# Tuning a minibinder against a plant hemoglobin

The target is a hemoglobin from a flowering plant (Mesangiospermae), possibly just one domain of the protein. The site is a patch of helices and adjoining loops, here paired with an 84-residue minibinder. Structures and outcomes alike are computational: a prediction, not an assay, decides each verdict.

Target sequence: MQSLQQKASEWSGVDPNDAFAIDETNLFEKLGLQAFINLSTNFYNRVYDDEEEWFRSIFSNSSKEDAIRNQYEFFVQRMGGPPLYSERKGHPALIGRHRPFPVTHKAADRWLQHMQQALDSVTDIDEDSKTKMMNFFRHTAFFLVAGDELKNQNQSVACKHAANKPAAE

Starting binder: SGLSQEEAEALLEGLIQEGDGFALWSFAEYLIFDGDAAPIRALEAWLKRNASRLTEEARRELEELIRETKEYARRWMKGFYREQ

The two are predicted to dock like this:
């Protein structure tokens, strides 16, 4: 009965209006390209230096430099800037069929910890913008967790003749 | 990659015939966030053609699914969503 967005709101503690408060202003125009580059650089420096191999391996499909560029181009485009991501990478597949590892609650928590620390370490982003960005990231991270859980449930149901036995949520 | 309109309609028809409303709801959300508007258009077209074959409750649930998913996708994928 719960939708993916309802699960994301519940698990993140962020309702949709707060999650999309990033859209109240044009954050790209406010912060500029360099702020997004600095953020994604700091974030991936933390991720690639993370001591836990299970977490680092989630990001092993690309170089650190590619991961940084992919992320800040996505953030720029999502937050009111030019379509840098789409022109180079095409449409993003955020619940994509090509992720090598599921997005778990544990992985989402660790990702959000690194992102919070990255935001706190860069000086070119004001506190109001940080709060709005973290709310969007929290909601997004748990949307991906919910999507991966659903994908696992659908694979099981499809293999067993699409039984009418929905999982308890 | 995305599904063609015909492929999406065939999958939706199969799910409805199997009677799994939860799986249908979840599959439609997944298709829309895979980044292609074609599955949304396929679902809308299928519903228009087949509304008389559905119970009032099933029709209302599908209309709500379409509406909610389109609204959420538009908010979440702002700047990425390509309308054809």
């Amino acid at each position: 009965m719960q939708s993916l967005q309802q699960k994301a709101s519940e698990w993140s503690g962020v309702d949709p209006n707060d999650a999309f408060a990033i859209d109240e202003t044009n954050l790209f125009e406010k912060l500029g390209l360099q702020a997004f580059i600095n953020l994604s650089t700091n974030f991936y420096n933390r991720v690639y230096d993370d001591e836990e191999e299970w977490f680092r391996s989630i990001f092993s499909n690309s170089s650190k430099e590619d991961a940084i560029r992919n992320q800040y181009e996505f953030f720029v485009q999502r937050m009111g800037g030019p379509p840098l991501y789409s022109e180079r990478k095409g449409h993003p597949a955020l619940i994509g069929r090509h992720r090598p590892f599921p997005v778990t609650h544990k992985a989402a928590d660790r990702w959000l910890q690194h992102m919070q620390q990255a935001l706190d370490s860069v000086t070119d982003i004001d506190e109001d913008s940080k709060t709005k960005m973290m709310n969007f990231f929290r909601h997004t991270a748990f949307f991906l967790v919910a999507g991966d859980e659903l994908k696992n449930q659908n694979q099981s149901v499809a293999c067993k003749h699409a039984a009418n036995k929905p999982a308890a949520e | 990659s995305g599904l063609s309109q015909e492929e999406a309609e065939a999958l939706l028809e199969g799910l409805i015939q199997e009677g799994d409303g939860f799986a249908l709801w979840s599959f439609a959300e997944y298709l829309i966030f895979d980044g292609d508007a074609a599955p949304i258009r396929a679902l809308e077209a299928w519903l228009k053609r087949n509304a008389s074959r559905l119970t009032e409750e099933a029709r209302r649930e599908l209309e709500e699914l379409i509406r909610e998913t389109k609204e959420y996708a538009r908010r979440w994928m702002k700047g990425f969503y390509r309308e054809q």

At the start, binder Y72 and W76 in helix 4 lie against target F20 and its neighbors, while binder F80 rests on target F74, Y85 and P92. Binder helix 2 reaches target S3, R97 and L150. Each round edits the best design so far, called the reference, and is compared with it. Edits always name binder residues.

## The tail and helices 1 and 2

Round 1 makes K78Q, replacing a loop lysine that rests on target D23. Predicted affinity is maintained, and the reference stays. The pose shifts and the glutamine only grazes target D23, Q77 and R78, suggesting that the lysine's charge adds little.

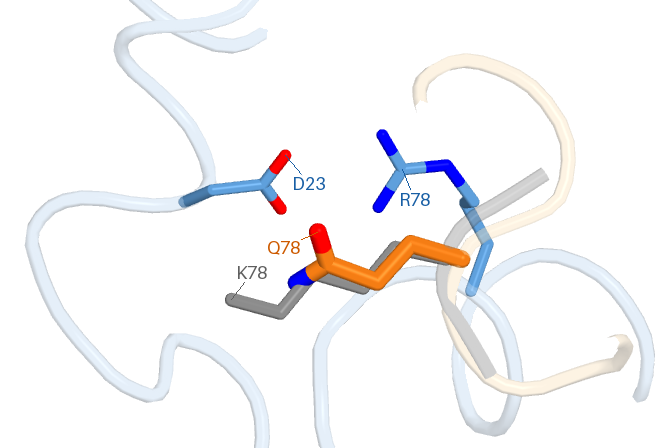
K78Q near target D23 and R78, with the old side chain gray, the new one orange and target residues blue. Throughout, dashed lines are the polar contacts of just the one model drawn; only those that persist from model to model count as bonds in the text.

Round 2 makes E29K at a helix 2 glutamate with no lasting target contact. The calculation suggests essentially unchanged binding, so the edit is set aside. In a shifted pose, the lysine forms a salt bridge with target D148 and a hydrogen bond to the target F101 backbone. The cost of stripping water from these groups may offset their pairing.

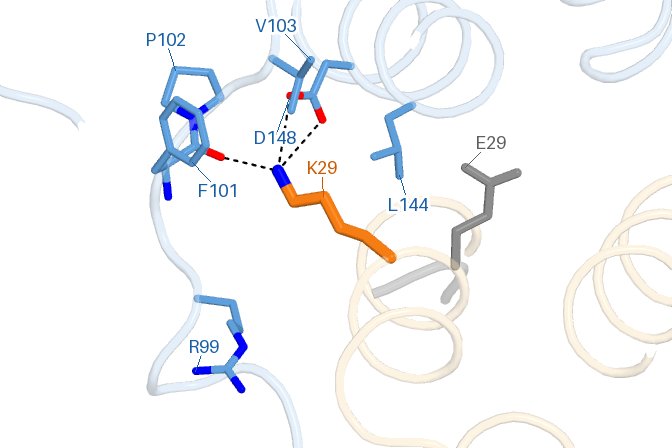
E29K with target R99, F101 and D148, the old binder laid onto the new pose.

Round 3 tries E29L+Y30F, changing the same glutamate and a tyrosine that lies on target R97. This form is predicted to grip about as tightly, and is not kept. The binder moves, placing its L29 on target L4 and its F30 on target K151, apparently an even trade.

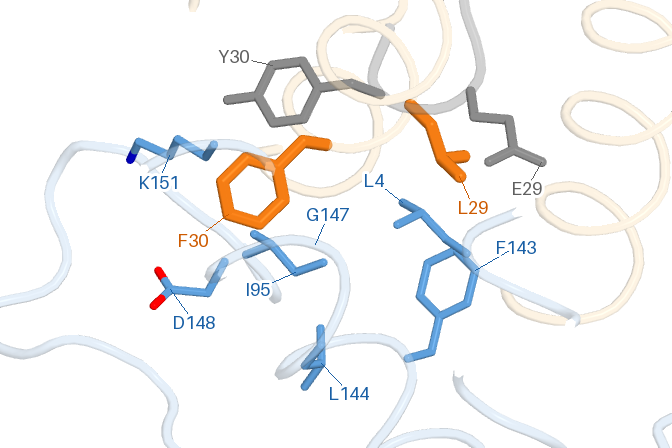
E29L+Y30F with target L4, I95, F143 and K151.

Round 4 makes L11V+E29Y, where neither old residue touches the target consistently. Modelled binding improves greatly, and this variant becomes the reference. In a new pose, binder V11 meets target A158 and H161, while binder Y29 lies against target S3, L4 and L150 and hydrogen-bonds to the L4 backbone. Binder E18 and S26 gain hydrogen bonds to target H161 and N154, respectively. Tyrosine's broad ring and polar tip plausibly suit this mixed surface, though the two edits share the credit.

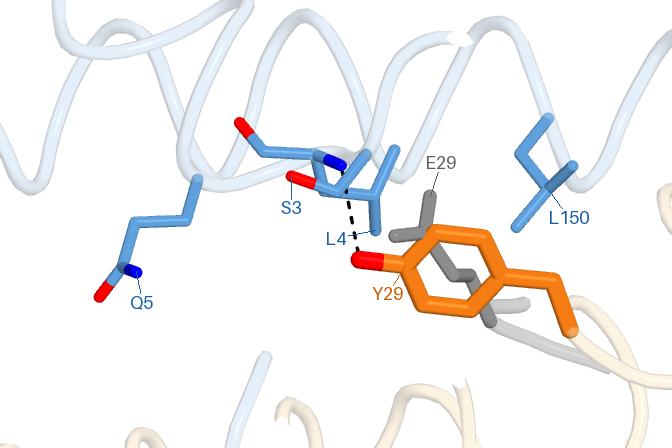
E29Y with target S3, L4, Q5 and L150, the old binder laid onto the new pose.

## Helix 4 and the amino terminus

Round 5 makes E68Y+R75V. The glutamate grazes target S3, while the arginine lies on target F20 and bonds through its backbone to target R78. Predicted affinity decreases sharply. No reliable pose emerges, so contacts cannot show which edit is responsible.

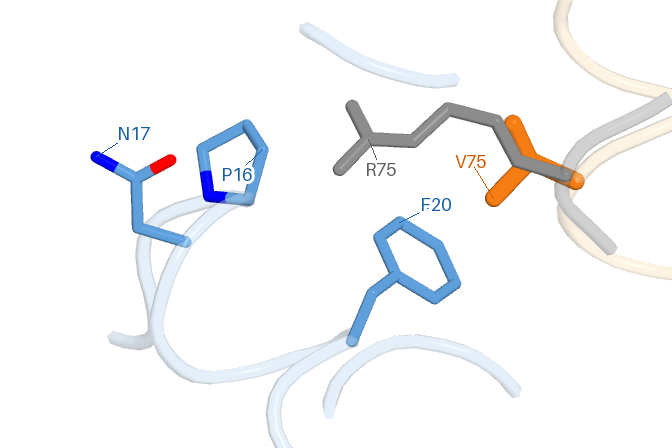
R75V with target P16, N17 and F20.

Round 6 tries W76F. The tryptophan nestles among target F20, L94, F136 and T140, with a side-chain hydrogen bond to T140. The calculation suggests much poorer binding. The pose shifts, and phenylalanine keeps target F136 and T140 but loses F20, L94 and that bond. Bonds to target H161 and N154 also vanish, so in this reference the larger ring seems to steady the whole interface.

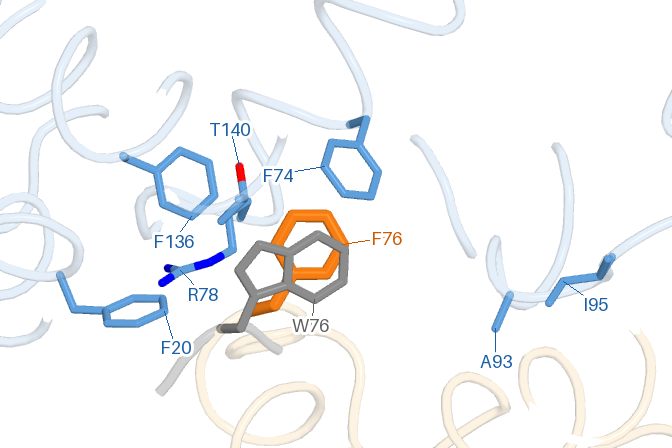
W76F with target F20, R78, F136 and T140.

Round 7 makes S1M+E13Y. The serine brushes target R97, and the helix 1 glutamate has no regular target partner. This form is predicted to grip far less tightly. Neither new side chain settles on the target, yet the pose moves and binder Y29 loses its bond to target L4. Contacts at the edited positions do not explain the drop.

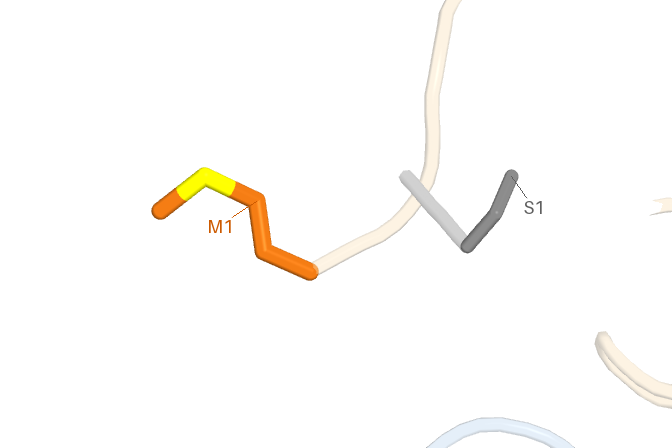
S1M, the old binder laid onto the new pose, with no target residue near enough to draw.

Round 8 tries E61I+W76D, changing a glutamate that rests on target M1 and the tryptophan beside target F20 and F136. Modelled binding deteriorates severely. The pose is uncertain, but burying a carboxylate among nonpolar rings is likely to be costly, and E61I may contribute too.

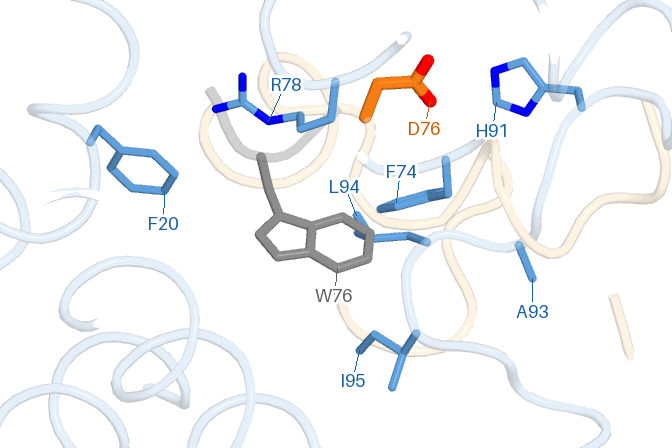
W76D with target F20, F74, R78 and L94, the variant laid onto the earlier pose.

Round 9 makes L3F+E68G, where the leucine touches target A158 and the glutamate skims target S3. Computed affinity decreases steeply. Both replacements make only glancing contact in a shifted pose, and binder F27 and Y29 lose their bonds to target N154 and L4. Glycine may loosen helix 4, or the ring may fit poorly where leucine sat.

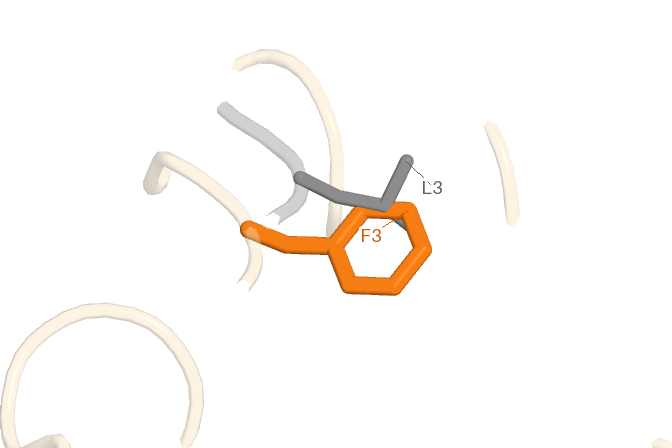
L3F, the old binder laid onto the new pose, with no target residue near enough to draw.

Round 10 tries E61M alone, at the helix 4 glutamate beside target M1. The calculation suggests far poorer binding, leaving the round 4 design as the reference. Methionine finds no stable partner, and the bonds to target H161 and N154 disappear. The glutamate may help seat the binder, although its one light-looking contact hardly explains so large a change.

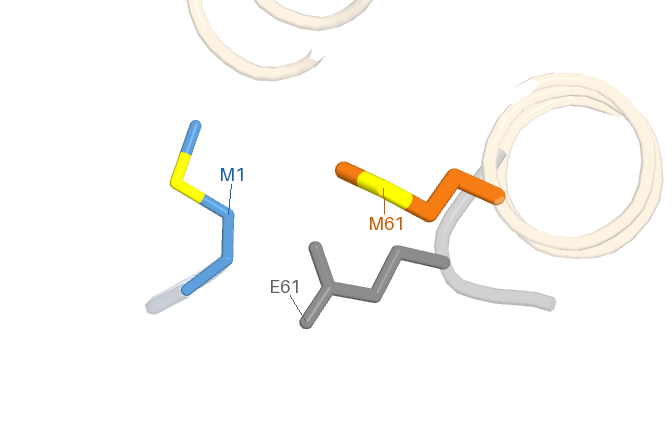
E61M beside target M1.

## The loop after helix 2 and the surrounding helices

Round 11 makes F33S, replacing a loop phenylalanine that presses on target L4, I95, G147 and L150. This form is predicted to grip much more tightly and becomes the reference. Serine only brushes that surface, while neighboring binder D34 gains contact with target I95. A small residue may let the loop settle better, so a side chain with many contacts is not necessarily helping.

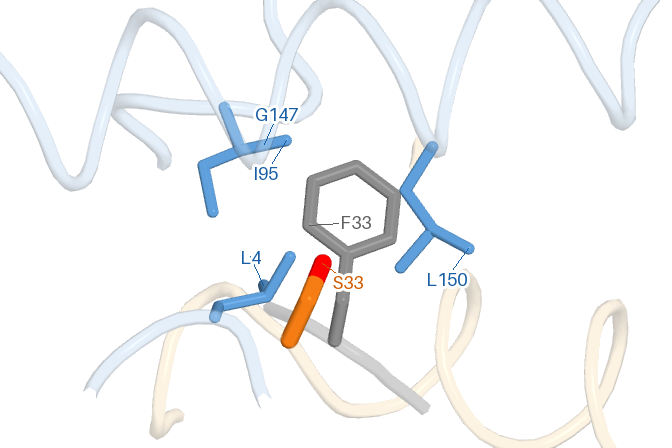
F33S with target L4, I95, G147 and L150.

Round 12 tries G35L+W76F. The loop glycine grazes target H91, and the tryptophan now lies on target F20, L94 and F143, without its earlier T140 bond. Modelled binding improves, and both edits enter the reference. Binder L35 touches target F143 and bonds through its backbone to target H91, while binder F76 fits among target F20, F136, T140 and F143. The contrast with round 6 suggests that the altered loop changes what position 76 needs, but neither edit is isolated here.

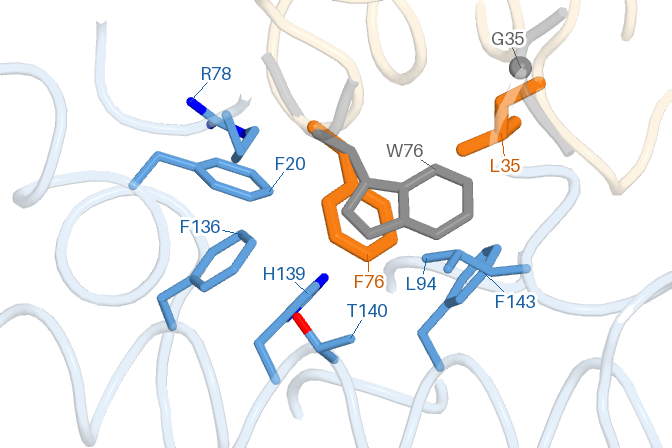
G35L+W76F with target F20, F136, T140 and F143.

Round 13 makes E7Y+R75V. The helix 1 glutamate skims target K165, and the arginine lies on target F20 and hydrogen-bonds to target N17. Predicted affinity decreases. Binder Y7 gains target A158 and A162, while binder V75 keeps target F20 but loses N17. Both variants containing R75V fare worse, perhaps because valine is short, nonpolar and poorly suited to helices, though it is never tested alone.

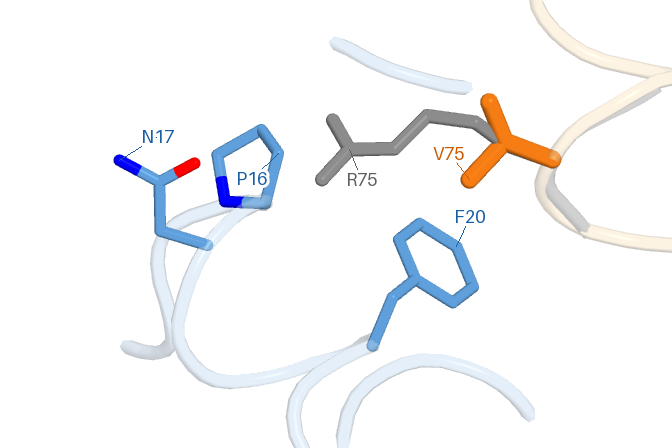
R75V beside target P16, N17 and F20.

Round 14 tries V11Y+S33I. The valine sits on target A158 and H161, and the serine lightly touches target L4, I95, F143 and L150. The calculation suggests much poorer binding. Binder Y11 keeps only target H161, binder I33 presses on target I95, G147 and L150, and binder E18 loses its links to target K160 and H161. Renewed bulk at 33 would fit the lesson of round 11, but the tyrosine may also displace helix 1.

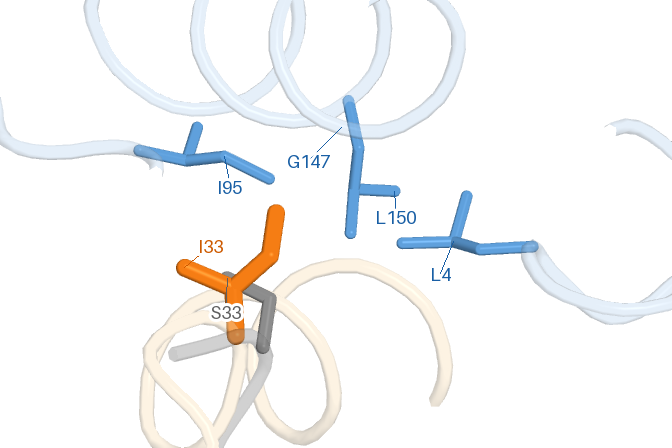
S33I with target L4, I95, G147 and L150.

## The contact faces of helices 1, 2 and 4

Round 15 makes V11L+G14A, changing that valine and a glycine that grazes target H161. This form is expected to grip about as tightly, so the reference stands. Both new residues keep the old contacts, though binder E18 loses its salt bridge to target K160. Position 11 seems to accept either aliphatic residue, hinting that E29Y matters more in round 4.

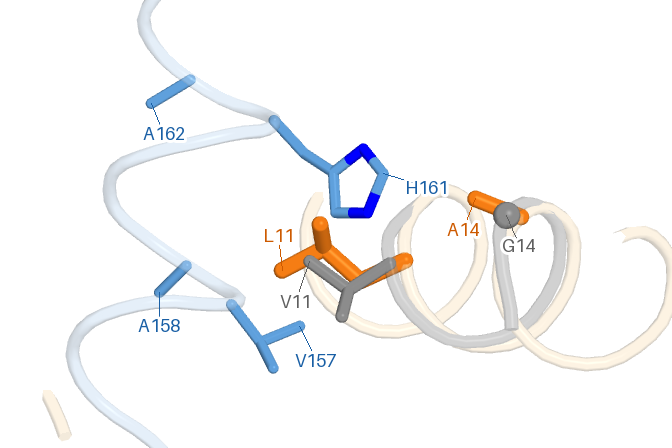
V11L+G14A with target V157, A158, H161 and A162.

Round 16 tries Y72H+F76A. The tyrosine contacts target Q5, F20, H139 and F143, with a hydrogen bond to H139, and the phenylalanine lies among target F20, F136, T140 and F143. Modelled binding deteriorates. Binder H72 retains target Q5 and F143, while the binder A76 side chain reaches only target F20. The smaller residues probably leave this aromatic patch underfilled.

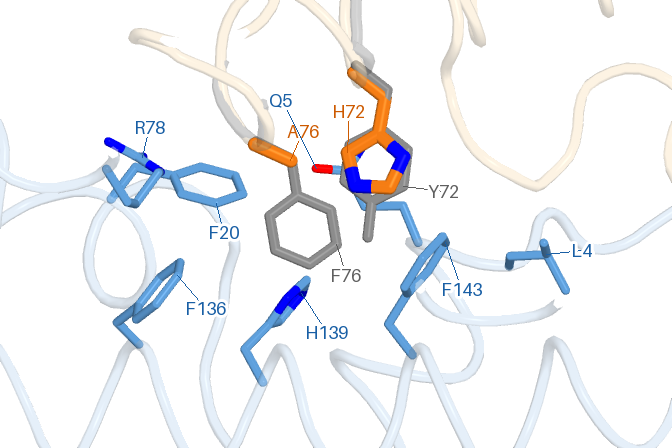
Y72H+F76A with target Q5, F20, F136, H139 and F143.

Round 17 makes Y29L+M77Q. The tyrosine spans target S3, L4 and L150, and the methionine rests on target P92. Predicted affinity decreases greatly. Leucine still touches target L4 and L150 but gives up S3 and the bond to the L4 backbone, while glutamine moves to target L94. Losing the tyrosine's ring and hydroxyl, the nonpolar contact with proline, or both could account for this.

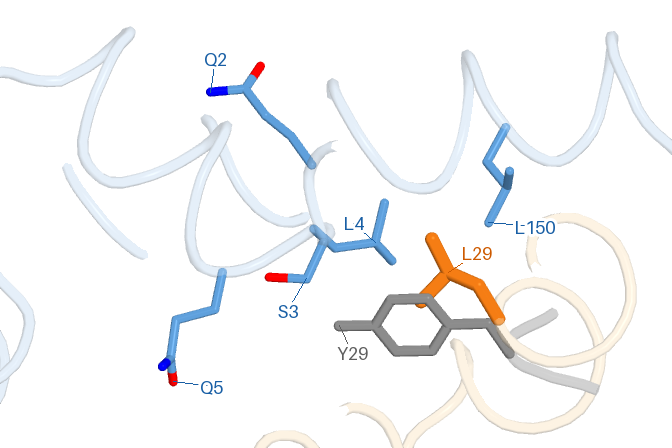
Y29L with target S3, L4, Q5 and L150.

## The interface as a whole

The best design is the round 12 reference, carrying L11V+E29Y+F33S+G35L+W76F. It is predicted to bind far better than the start, with a confidently modelled interface.

Final binder: SGLSQEEAEAVLEGLIQEGDGFALWSFAYYLISDLDAAPIRALEAWLKRNASRLTEEARRELEELIRETKEYARRFMKGFYREQ

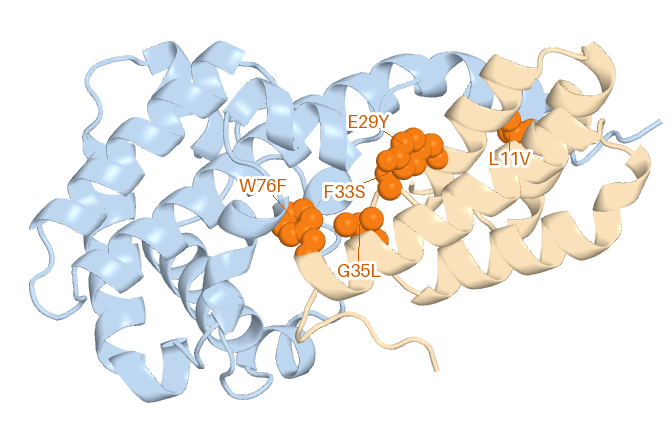
The whole final complex, with the target pale blue, the binder pale orange and side chains that differ from the start as orange spheres.

The predictions favor aromatic residues at binder positions 72 and 76, covering the patch around target F20, F136 and F143. Phenylalanine serves at 76 alongside binder S33 and L35, whereas tryptophan does much better with the original loop. Nearby, the best design retains binder R75 against target N17 and F20, binder M77 on target P92, and binder F80 against target F74 and Y85.

Elsewhere, the favored designs have tyrosine at binder 29, bonding to the target L4 backbone, and a modest aliphatic residue at binder 11, facing target A158 and H161. Binder E18 and S26 add polar links to the same target helix. In the loop, the predictions prefer a small serine at binder 33, beside a D34 that bonds to the backbone of target L94 through G96 and a leucine at binder 35 that reaches target F143.

The predictions argue against phenylalanine at binder 33 and methionine in place of binder E61. Less firmly, because the edits come in pairs, they disfavor a small or charged residue at binder 76, valine at 75, and tyrosine at 11 with isoleucine at 33. They also counsel caution at lightly contacting positions such as binder 1, 3 and 68, where edits can accompany changes across the whole pose.